Side-chain edits in a minibinder against a Myb-like domain-containing protein

A methionine in a target loop, met by three side chains from one binder helix, was the most distinctive residue of this site on a Myb-like domain-containing protein. The binder was a 69-residue minibinder. All structures and binding outcomes here were computed, not measured.

Target sequence: MGIVRRWSPDEDEKLRELARAGKNALEISNELTRSASAVRRRAEVLSVLIMAKAFRARPSHVATHLERVAIDAIRNRRPFPAGVGPSTIAGMIEKGWIVPEMGRRYNVTDAGVEAVRRKIPSG

Starting design: SKEEREGYRMIQSLGFNPEEPDKTIRDAKEAKRILKEEAKKSSNPEYFRLLYEIANFAEIIAKRKKARQ

In silico complex, binder last:
């Protein structure tokens, strides 16, 4: 085991995967066995966004109909339907359900998948 | 480029979970101003437009947190 190591392509890809999953620098550093500072510096070099803190959905939060439609569009790589605007997107980011990615794409986190699977009263 | 790295640093510093929403709102507005101007000058304007959009999300989140105080 080396004391100081360059970043390998495998480590770079793992950083991207973890960031897409919504992990913060501390969580990524633990997974890669790197310091949080090293993770932040490498993310800067790679232009990978890392959320400053891991967002957490409240346990009782259930996705609204509009949020479900938006998450479905992301998962199927389709454009957002009418009604999904910056406020809805920002809200899902704040709840940790989606993360933005370079190239104007979003990724749905495990929390987002769980949020849309929870039941809503059918009315 | 140096400008792309500086733009990235502005966005990363916003935090997206603001403990100081007034500061985040000010910083996001300034970032948006700078990123808009960089998009006009850059050979990679789409990168700066993306950063602008992300700063806008940070501003929205901070404004919502401030409204709850």
């Amino acid at each position: 085991m080396g004391i100081v190591r360059r970043w390998s392509p495998d480590e770079d890809e793992k950083l991207r995967e973890l960031a897409r999953a919504g992990k913060n620098a501390l969580e990524i550093s633990n997974e890669l066995t790197r310091s949080a500072s090293a993770v932040r510096r490498r993310a800067e070099v790679l232009s990978v966004l890392i959320m400053a803190k891991a967002f957490r959905a409240r346990p009782s939060h259930v996705a609204t109909h509009l949020e479900r439609v938006a998450i479905d569009a992301i998962r199927n790589r389709r454009p957002f339907p009418a009604g999904v605007g910056p406020s809805t997107i920002a809200g899902m980011i704040e709840k940790g359900w989606i993360v933005p990615e370079m190239g104007r794409r979003y990724n749905v986190t495990d929390a987002g998948v769980e949020a849309v699977r929870r039941k809503i009263p059918s009315g | 480029s140096k400008e792309e790295r500086e733009g990235y640093r502005m966005i990363q510093s916003l935090g997206f979970n603001p403990e100081e929403p007034d500061k985040t709102i000010r910083d996001a507005k300034e970032a948006k101003r700078i990123l808009k101007e960089e998009a006009k000058k850059s050979s990679n304007p789409e990168y700066f437009r993306l950063l602008y959009e992300i700063a806008n999300f940070a501003e929205i989140i901070a404004k919502r947190k401030k409204a709850r105080q």

The binder's first helix laid Tyr8 against target residues from Ala43 to Leu49 and paired Arg9 with target Glu44. Its third helix surrounded the methionine, target Met102, with Tyr47, Leu50 and Leu51, then ran past target Ala90 to Glu94. Each round was compared with the working design, the best variant up to that point.

1. Phenylalanine in place of Tyr8, with isoleucine in place of Phe57, gave a far better predicted binder. Binder Phe8 gave up the tyrosine's hydrogen bond to the backbone of target Val48, but kept its packing and also reached target Met102. The smaller Ile57 stayed on target Pro86, Ile89 and Ala90 while leaving Ile93 and Tyr106, and binder Glu53 gained a hydrogen bond to that tyrosine. Removing the ring at position 57 may have made room for this bond, though neither edit was tested alone. Both were carried forward.

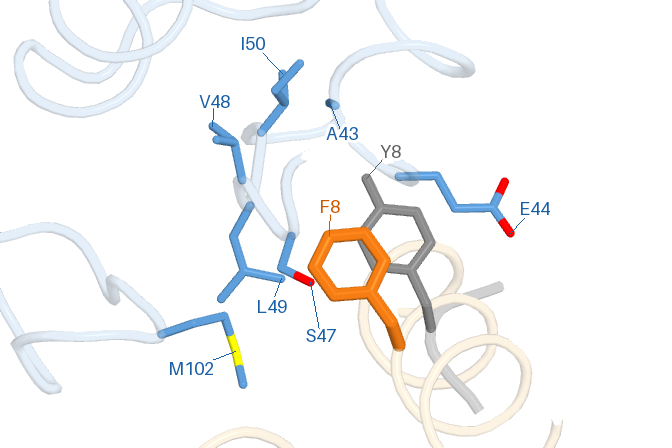
Phenylalanine in place of binder Tyr8 near target Val48, Leu49 and Met102, with the old side chain gray, the new one orange and target residues blue. The close-ups each come from a single predicted structure, whose polar contacts are dashed; a bond that most other predictions lack is treated as absent in the text.

2. Glycine in place of Ile60 was predicted to weaken binding greatly and was dropped. The isoleucine had covered target Pro86 and Ala90, whereas glycine made no lasting contact. Binder Ile57 and Ile61 also lost some packing, and Glu53 lost its bond to target Tyr106. Glycine probably both left a hydrophobic gap and loosened the helix.

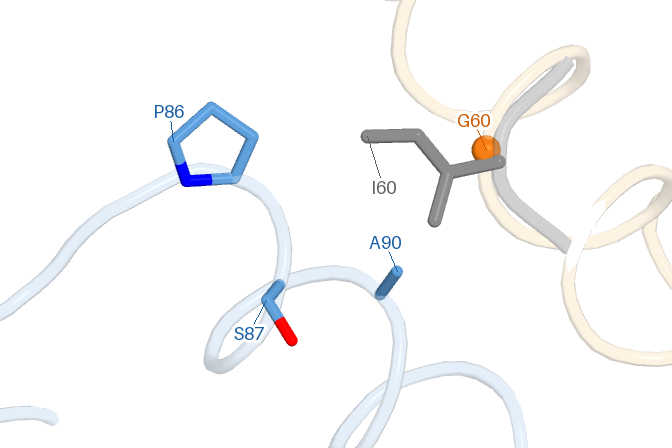
Glycine in place of binder Ile60, beside target Pro86, Ser87 and Ala90.

3. With isoleucine in place of Leu50, predicted affinity increased. Both side chains lay against target Met102 and Arg105, but binder Glu46, one turn away, now formed a salt bridge with that arginine. The different branching may have helped the charged pair meet. Ile50 joined the working design.

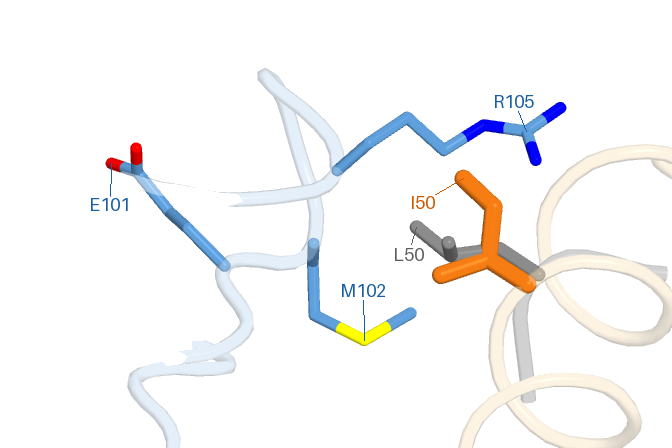
Isoleucine in place of binder Leu50, with target Glu101, Met102 and Arg105.

4. Glutamine in place of Ile61 and valine in place of Arg64 made a much poorer predicted binder, which could not be placed reliably on the target. Binder Ile61 had rested on target Ala90, Ile93 and Glu94, while Arg64 had bonded to the target's Ser87 backbone and paired with its Glu94. The edits put a polar group at a hydrophobic contact and removed a complementary charge. Either could have been responsible, and neither was kept.

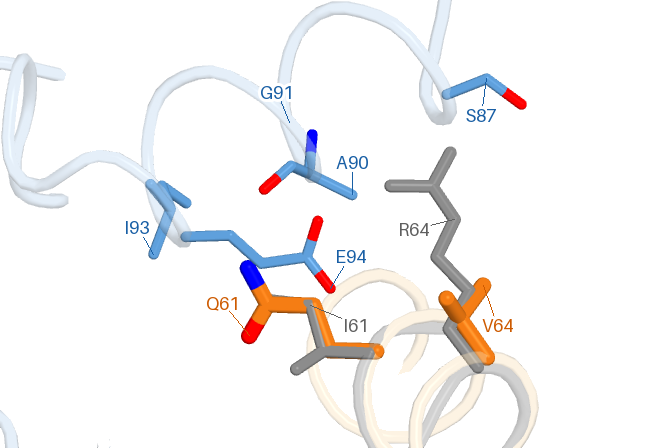
Glutamine in place of binder Ile61 and valine in place of Arg64, overlaid on the earlier pose near target Ser87, Ile93 and Glu94.

5. Isoleucine in place of Pro18 was predicted to be tolerated, with essentially no change. Unlike the proline, it reached target Phe55, as did binder Phe16, and binder Glu19 paired with target Lys53. Binder Asn17 came off Phe55, however, so the loop seemed to exchange contacts without net benefit. The working design kept Pro18.

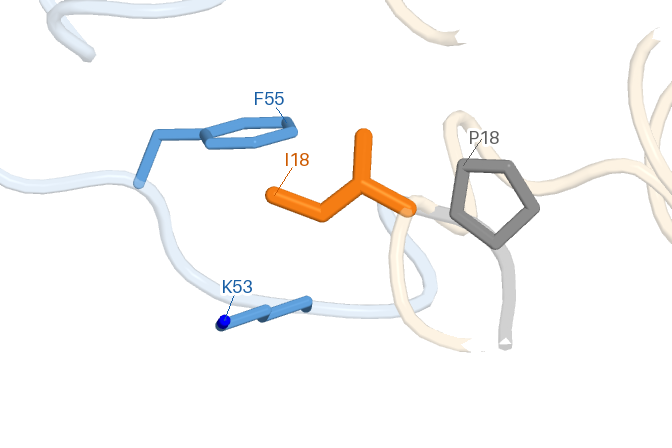
Isoleucine in place of binder Pro18, near target Lys53 and Phe55.

6. Aspartate in place of Glu46, with arginine in place of Ile61, was predicted to be very damaging, and no dependable complex emerged. The shorter acid may have struggled to reach target Arg105, and a long, charged side chain seemed ill suited to Ile61's seat on target Ala90 and Ile93, even with Glu94 nearby. The pair was discarded.

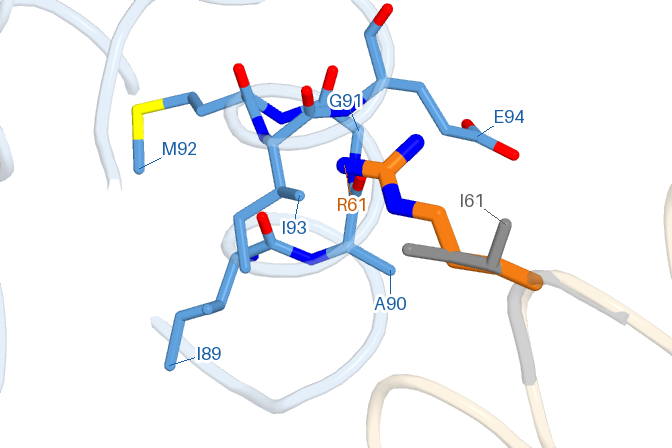
Arginine in place of binder Ile61, overlaid on the earlier pose beside target Ala90, Ile93 and Glu94.

7. Predicted affinity decreased sharply with isoleucine in place of Phe16 and arginine in place of Ile60. The binder sat differently, with residue 16 moving from target Met51 and Pro100 to Ala52 and Phe55. Binder Arg60 paired with target Glu94 instead of covering Pro86 and Ala90. The new salt bridge apparently could not make up for the lost packing, and both edits were left behind.

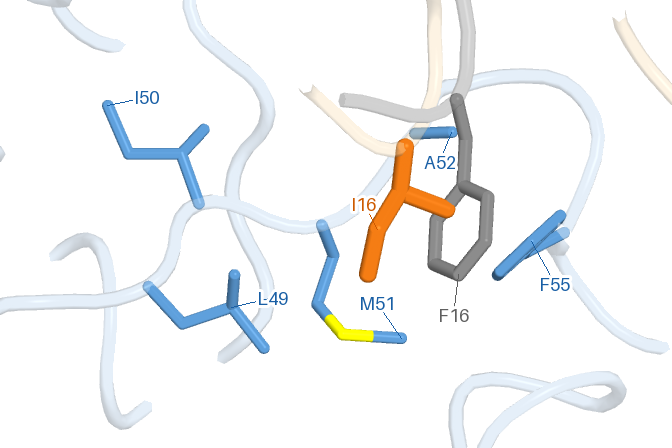
Isoleucine in place of binder Phe16 near target Met51, Ala52 and Phe55, with the old binder overlaid on the new pose.

8. Histidine in place of Ile60 and aspartate in place of Arg64 were predicted to weaken binding severely and were rejected. With no trustworthy placement, only the old contacts offered clues. Histidine probably fitted target Pro86 and Ala90 poorly, while aspartate would have faced target Glu94 with a like charge.

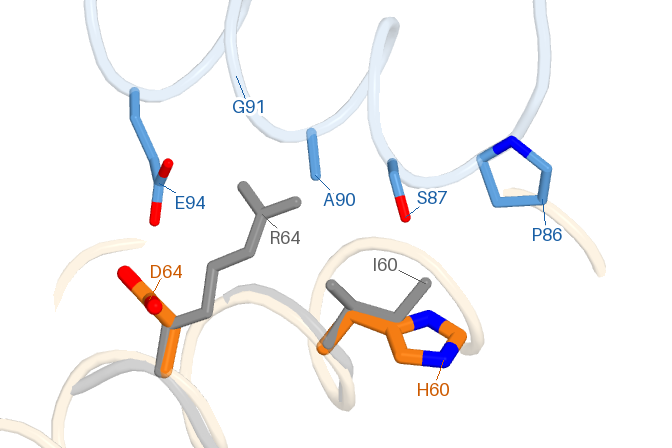
Histidine in place of binder Ile60 and aspartate in place of Arg64, overlaid on the earlier pose near target Pro86, Ala90 and Glu94.

9. The variant with histidine in place of Arg9 and tyrosine in place of Leu51 was predicted to bind much more weakly. Binder His9 offered target Glu44 a hydrogen bond instead of a salt bridge. Tyr51 still met target Met102, but binder Ile50 lost target Met102 and Arg105, and binder Tyr47 lost a hydrogen bond to target Ser47. Lost charge and crowding by the new tyrosine were both plausible causes. Neither edit was retained.

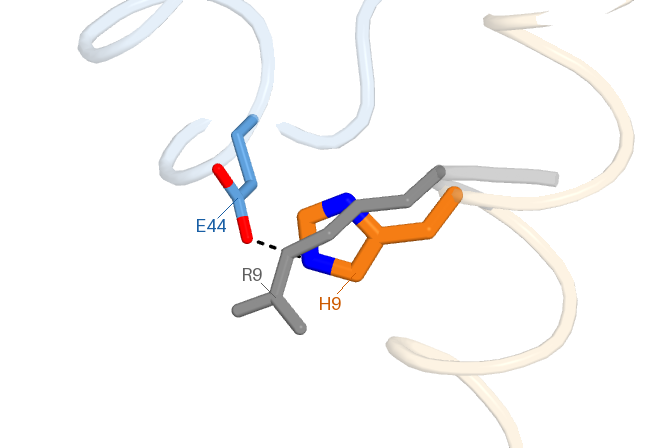
Histidine in place of binder Arg9, opposite target Glu44.

10. Glycine in place of Asn17, with isoleucine in place of Leu51, gave a poorer predicted binder. Binder Asn17 had leaned on target Phe55, which glycine only grazed. Ile51 stayed on target Met102, yet binder Tyr47 again lost its bond to target Ser47, hinting that leucine's shape helped to position it. New contacts, including binder Glu19 with target Lys53, evidently did not compensate, and the working design stood.

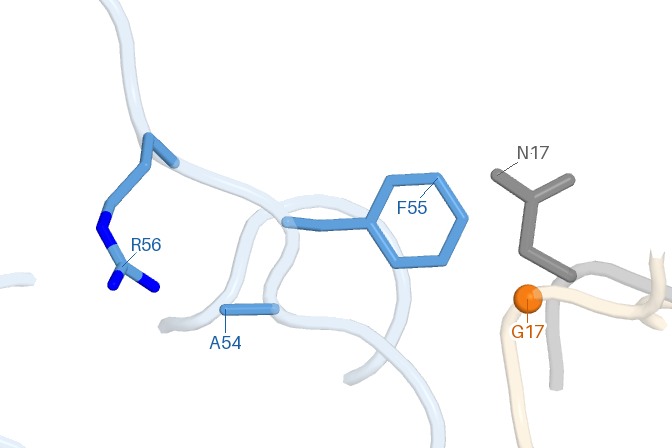
Glycine in place of binder Asn17, near target Ala54, Phe55 and Arg56.

11. Aspartate in place of Phe16 and valine in place of Ala58 were predicted to strengthen binding. Binder residue 16 traded packing on target Met51 and Pro100 for a salt bridge with Arg40. Val58 reached target Phe55, where alanine had made no stable contact. Binder Ile61 also met that ring and Ile54 met target Leu49, although binder Gln12 and Asn17 lost packing and Arg64 approached the like charge of target Arg58. The charge pair and the hydrophobic cluster may both have helped, and both edits entered the working design.

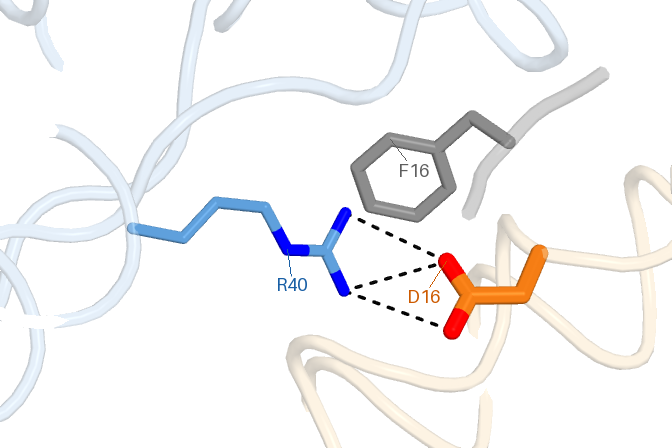
Aspartate in place of binder Phe16 beside target Arg40, with the old binder overlaid on the new pose.

12. With valine in place of Ile11 and tyrosine in place of Gly15, predicted affinity decreased. Binder residue 11 hardly engaged the target in either form. Tyr15 lay against target Met51 and Phe55, where glycine had only skimmed the surface, but binder Val58 lost Phe55 and Arg64 lost its bridge to target Glu94. The ring may have displaced more useful contacts. The pair was set aside.

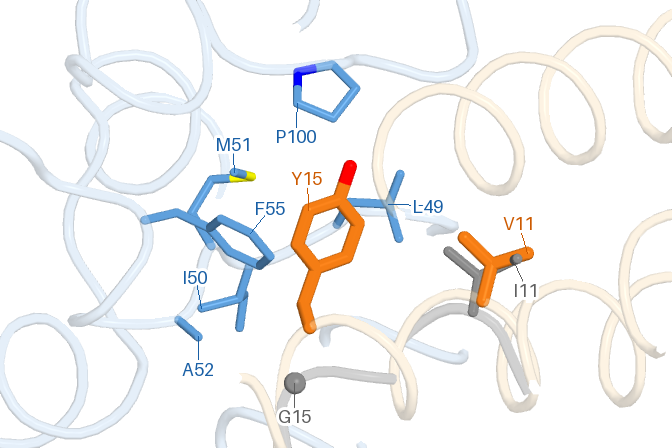
Valine in place of binder Ile11 and tyrosine in place of Gly15, with target Leu49, Met51 and Phe55.

13. Tyrosine in place of Gly15, on its own, was predicted to be very damaging and was not kept. The ring contacted target Met51, Phe55 and Pro100, while binder Ile54 came off target Leu49. This suggested that bulk at position 15 disturbed the fit even while adding contacts. The contacts did not explain why the penalty had been milder alongside Val11.

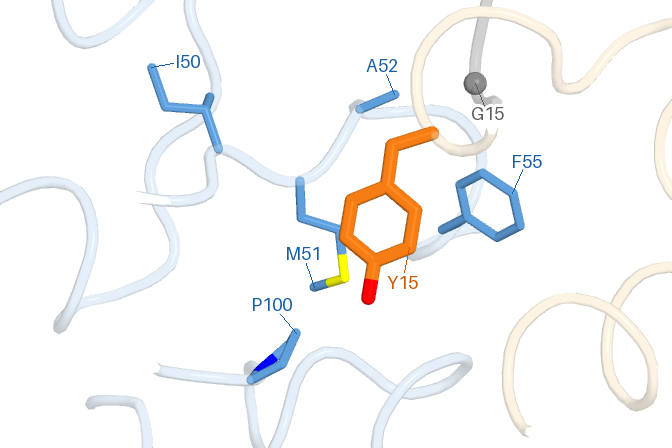
Tyrosine in place of binder Gly15, among target Met51, Phe55 and Pro100.

14. Leucine in place of Asp16 and proline in place of Val58 yielded a poorer predicted binder. Leucine could only brush target Arg40, so the salt bridge disappeared. Binder Pro58 and Ile61 both lacked the packing on target Phe55, and Glu53 lost its bond to target Tyr106. Proline, having no backbone amide hydrogen, may have distorted the third helix. Asp16 and Val58 stayed.

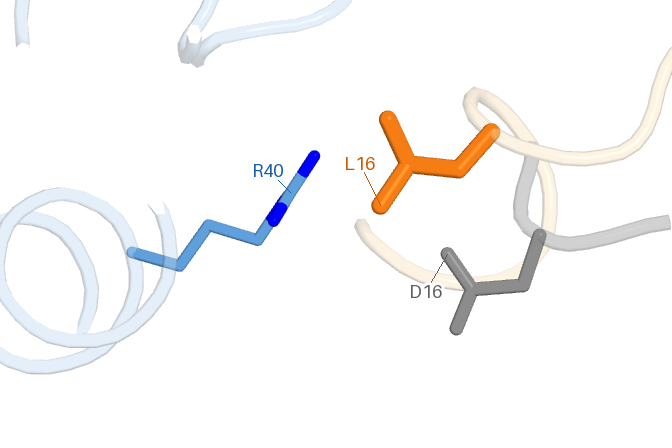
Leucine in place of binder Asp16, next to target Arg40.

15. Serine in place of Tyr47, with valine in place of Glu53, was predicted to weaken binding greatly. Binder Tyr47 had bonded to target Ser47 and covered Met102, while Glu53 had held target Arg105 by a salt bridge and Tyr106 by a hydrogen bond. Both replacements scarcely reached the target, and binder Asp16 also lost target Arg40. Length and polar chemistry probably both mattered, and the edits were dropped.

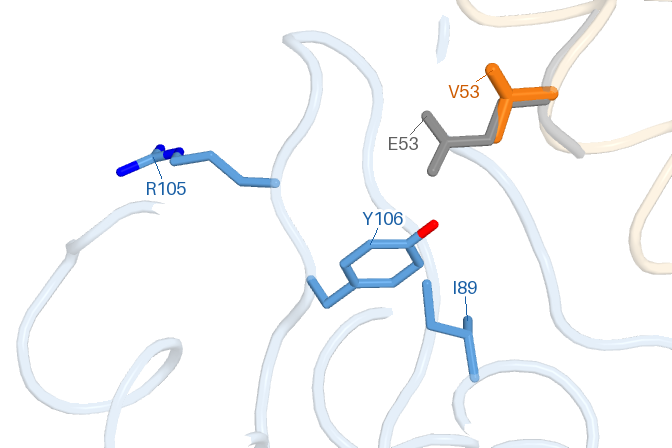
Valine in place of binder Glu53, with target Ile89, Arg105 and Tyr106.

16. Lysine in place of Arg9 and isoleucine in place of Gln12 produced a far poorer predicted binder, with no reliable docking position. Binder Arg9 had paired with target Glu44. Gln12 had touched target Leu49 and made hydrogen bonds with target Arg40 and the backbone of target Ile50. Isoleucine's side chain cannot form hydrogen bonds, which may have compounded any cost of the shorter lysine. Neither edit was adopted.

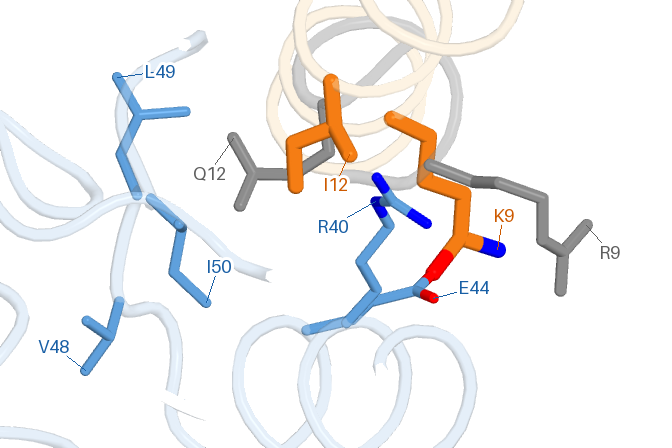
Lysine in place of binder Arg9 and isoleucine in place of Gln12, near target Arg40, Glu44 and Ile50.

17. Predicted affinity decreased steeply with tyrosine in place of Gly15 and phenylalanine in place of Tyr47. Binder Tyr15 pressed on target Met51 and Ala52, while binder Gln12 and Ile54 left target Leu49. Phe47 kept target Met102 but lacked the hydroxyl to bond with target Ser47. Because Tyr15 alone had been so costly, the hydroxyl's worth remained unclear. The working design was unchanged.

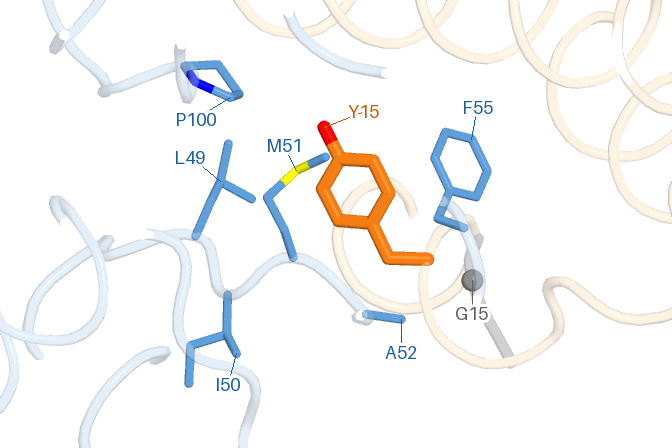
Tyrosine in place of binder Gly15, beside target Leu49, Met51 and Ala52.

18. With only lysine in place of Arg9, the design was predicted to bind more weakly. Lysine still lay against target Glu44 but formed no salt bridge. Positive charge alone seemed insufficient, perhaps because the pairing needed arginine's reach and broad guanidinium group. Arg9 was retained.

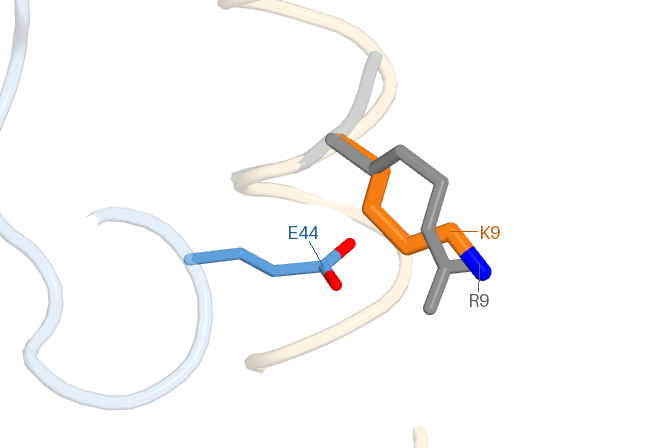
Lysine in place of binder Arg9, opposite target Glu44.

19. Phenylalanine in place of Gln12 and valine in place of Ile54 were predicted to be highly damaging. The ring spread over target Arg40, Ala43, Glu44 and Ile50 without glutamine's hydrogen bonds, and binder Phe8 lost target Ala43. The shorter Val54 kept target Pro100 but not Leu49. Added nonpolar surface apparently could not repay these losses, and both edits were rejected.

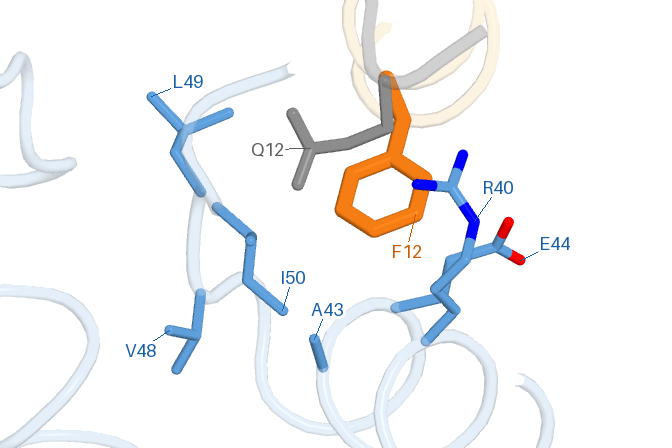
Phenylalanine in place of binder Gln12, among target Arg40, Ala43, Glu44 and Ile50.

The best design overall was that of round 11, carrying Phe8, Asp16, Ile50, Ile57 and Val58. It was a far better predicted binder than the start, and its interface was modelled with confidence.

Final design: SKEEREGFRMIQSLGDNPEEPDKTIRDAKEAKRILKEEAKKSSNPEYFRILYEIANIVEIIAKRKKARQ

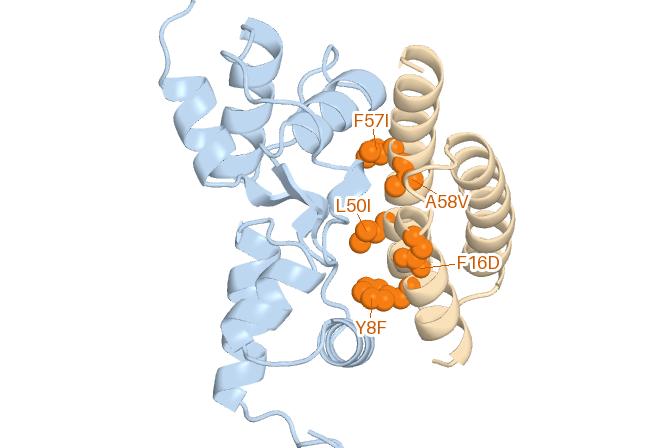
The final complex, with the target pale blue, the binder pale orange and side chains that differ from the start as orange spheres.

On the binder's first helix, the predictions favored an aromatic ring at position 8 followed by well-matched polar groups: Arg9 for target Glu44, Gln12 for the backbone of target Ile50, and Asp16 for target Arg40. On the third helix they favored a hydrophobic stripe, with Tyr47, Ile50 and Leu51 around target Met102, Ile54 on target Leu49 and Pro100, Val58 on target Phe55, and isoleucines at 57, 60 and 61 around target Ala90. Complementary charges flanked the stripe, with Glu46 and Glu53 facing target Arg105, and Arg64 and Arg68 facing target Glu94.

The clearest things to avoid in the binder, each tested alone, were tyrosine at 15, glycine at 60 and lysine at 9. Paired edits argued less directly against polar or charged residues at 60 and 61, hydrophobic residues at 12, proline at 58 and the loss of Arg64. Overall, the predictions favored snug packing and intact polar partnerships over bulk that merely touched more of the target.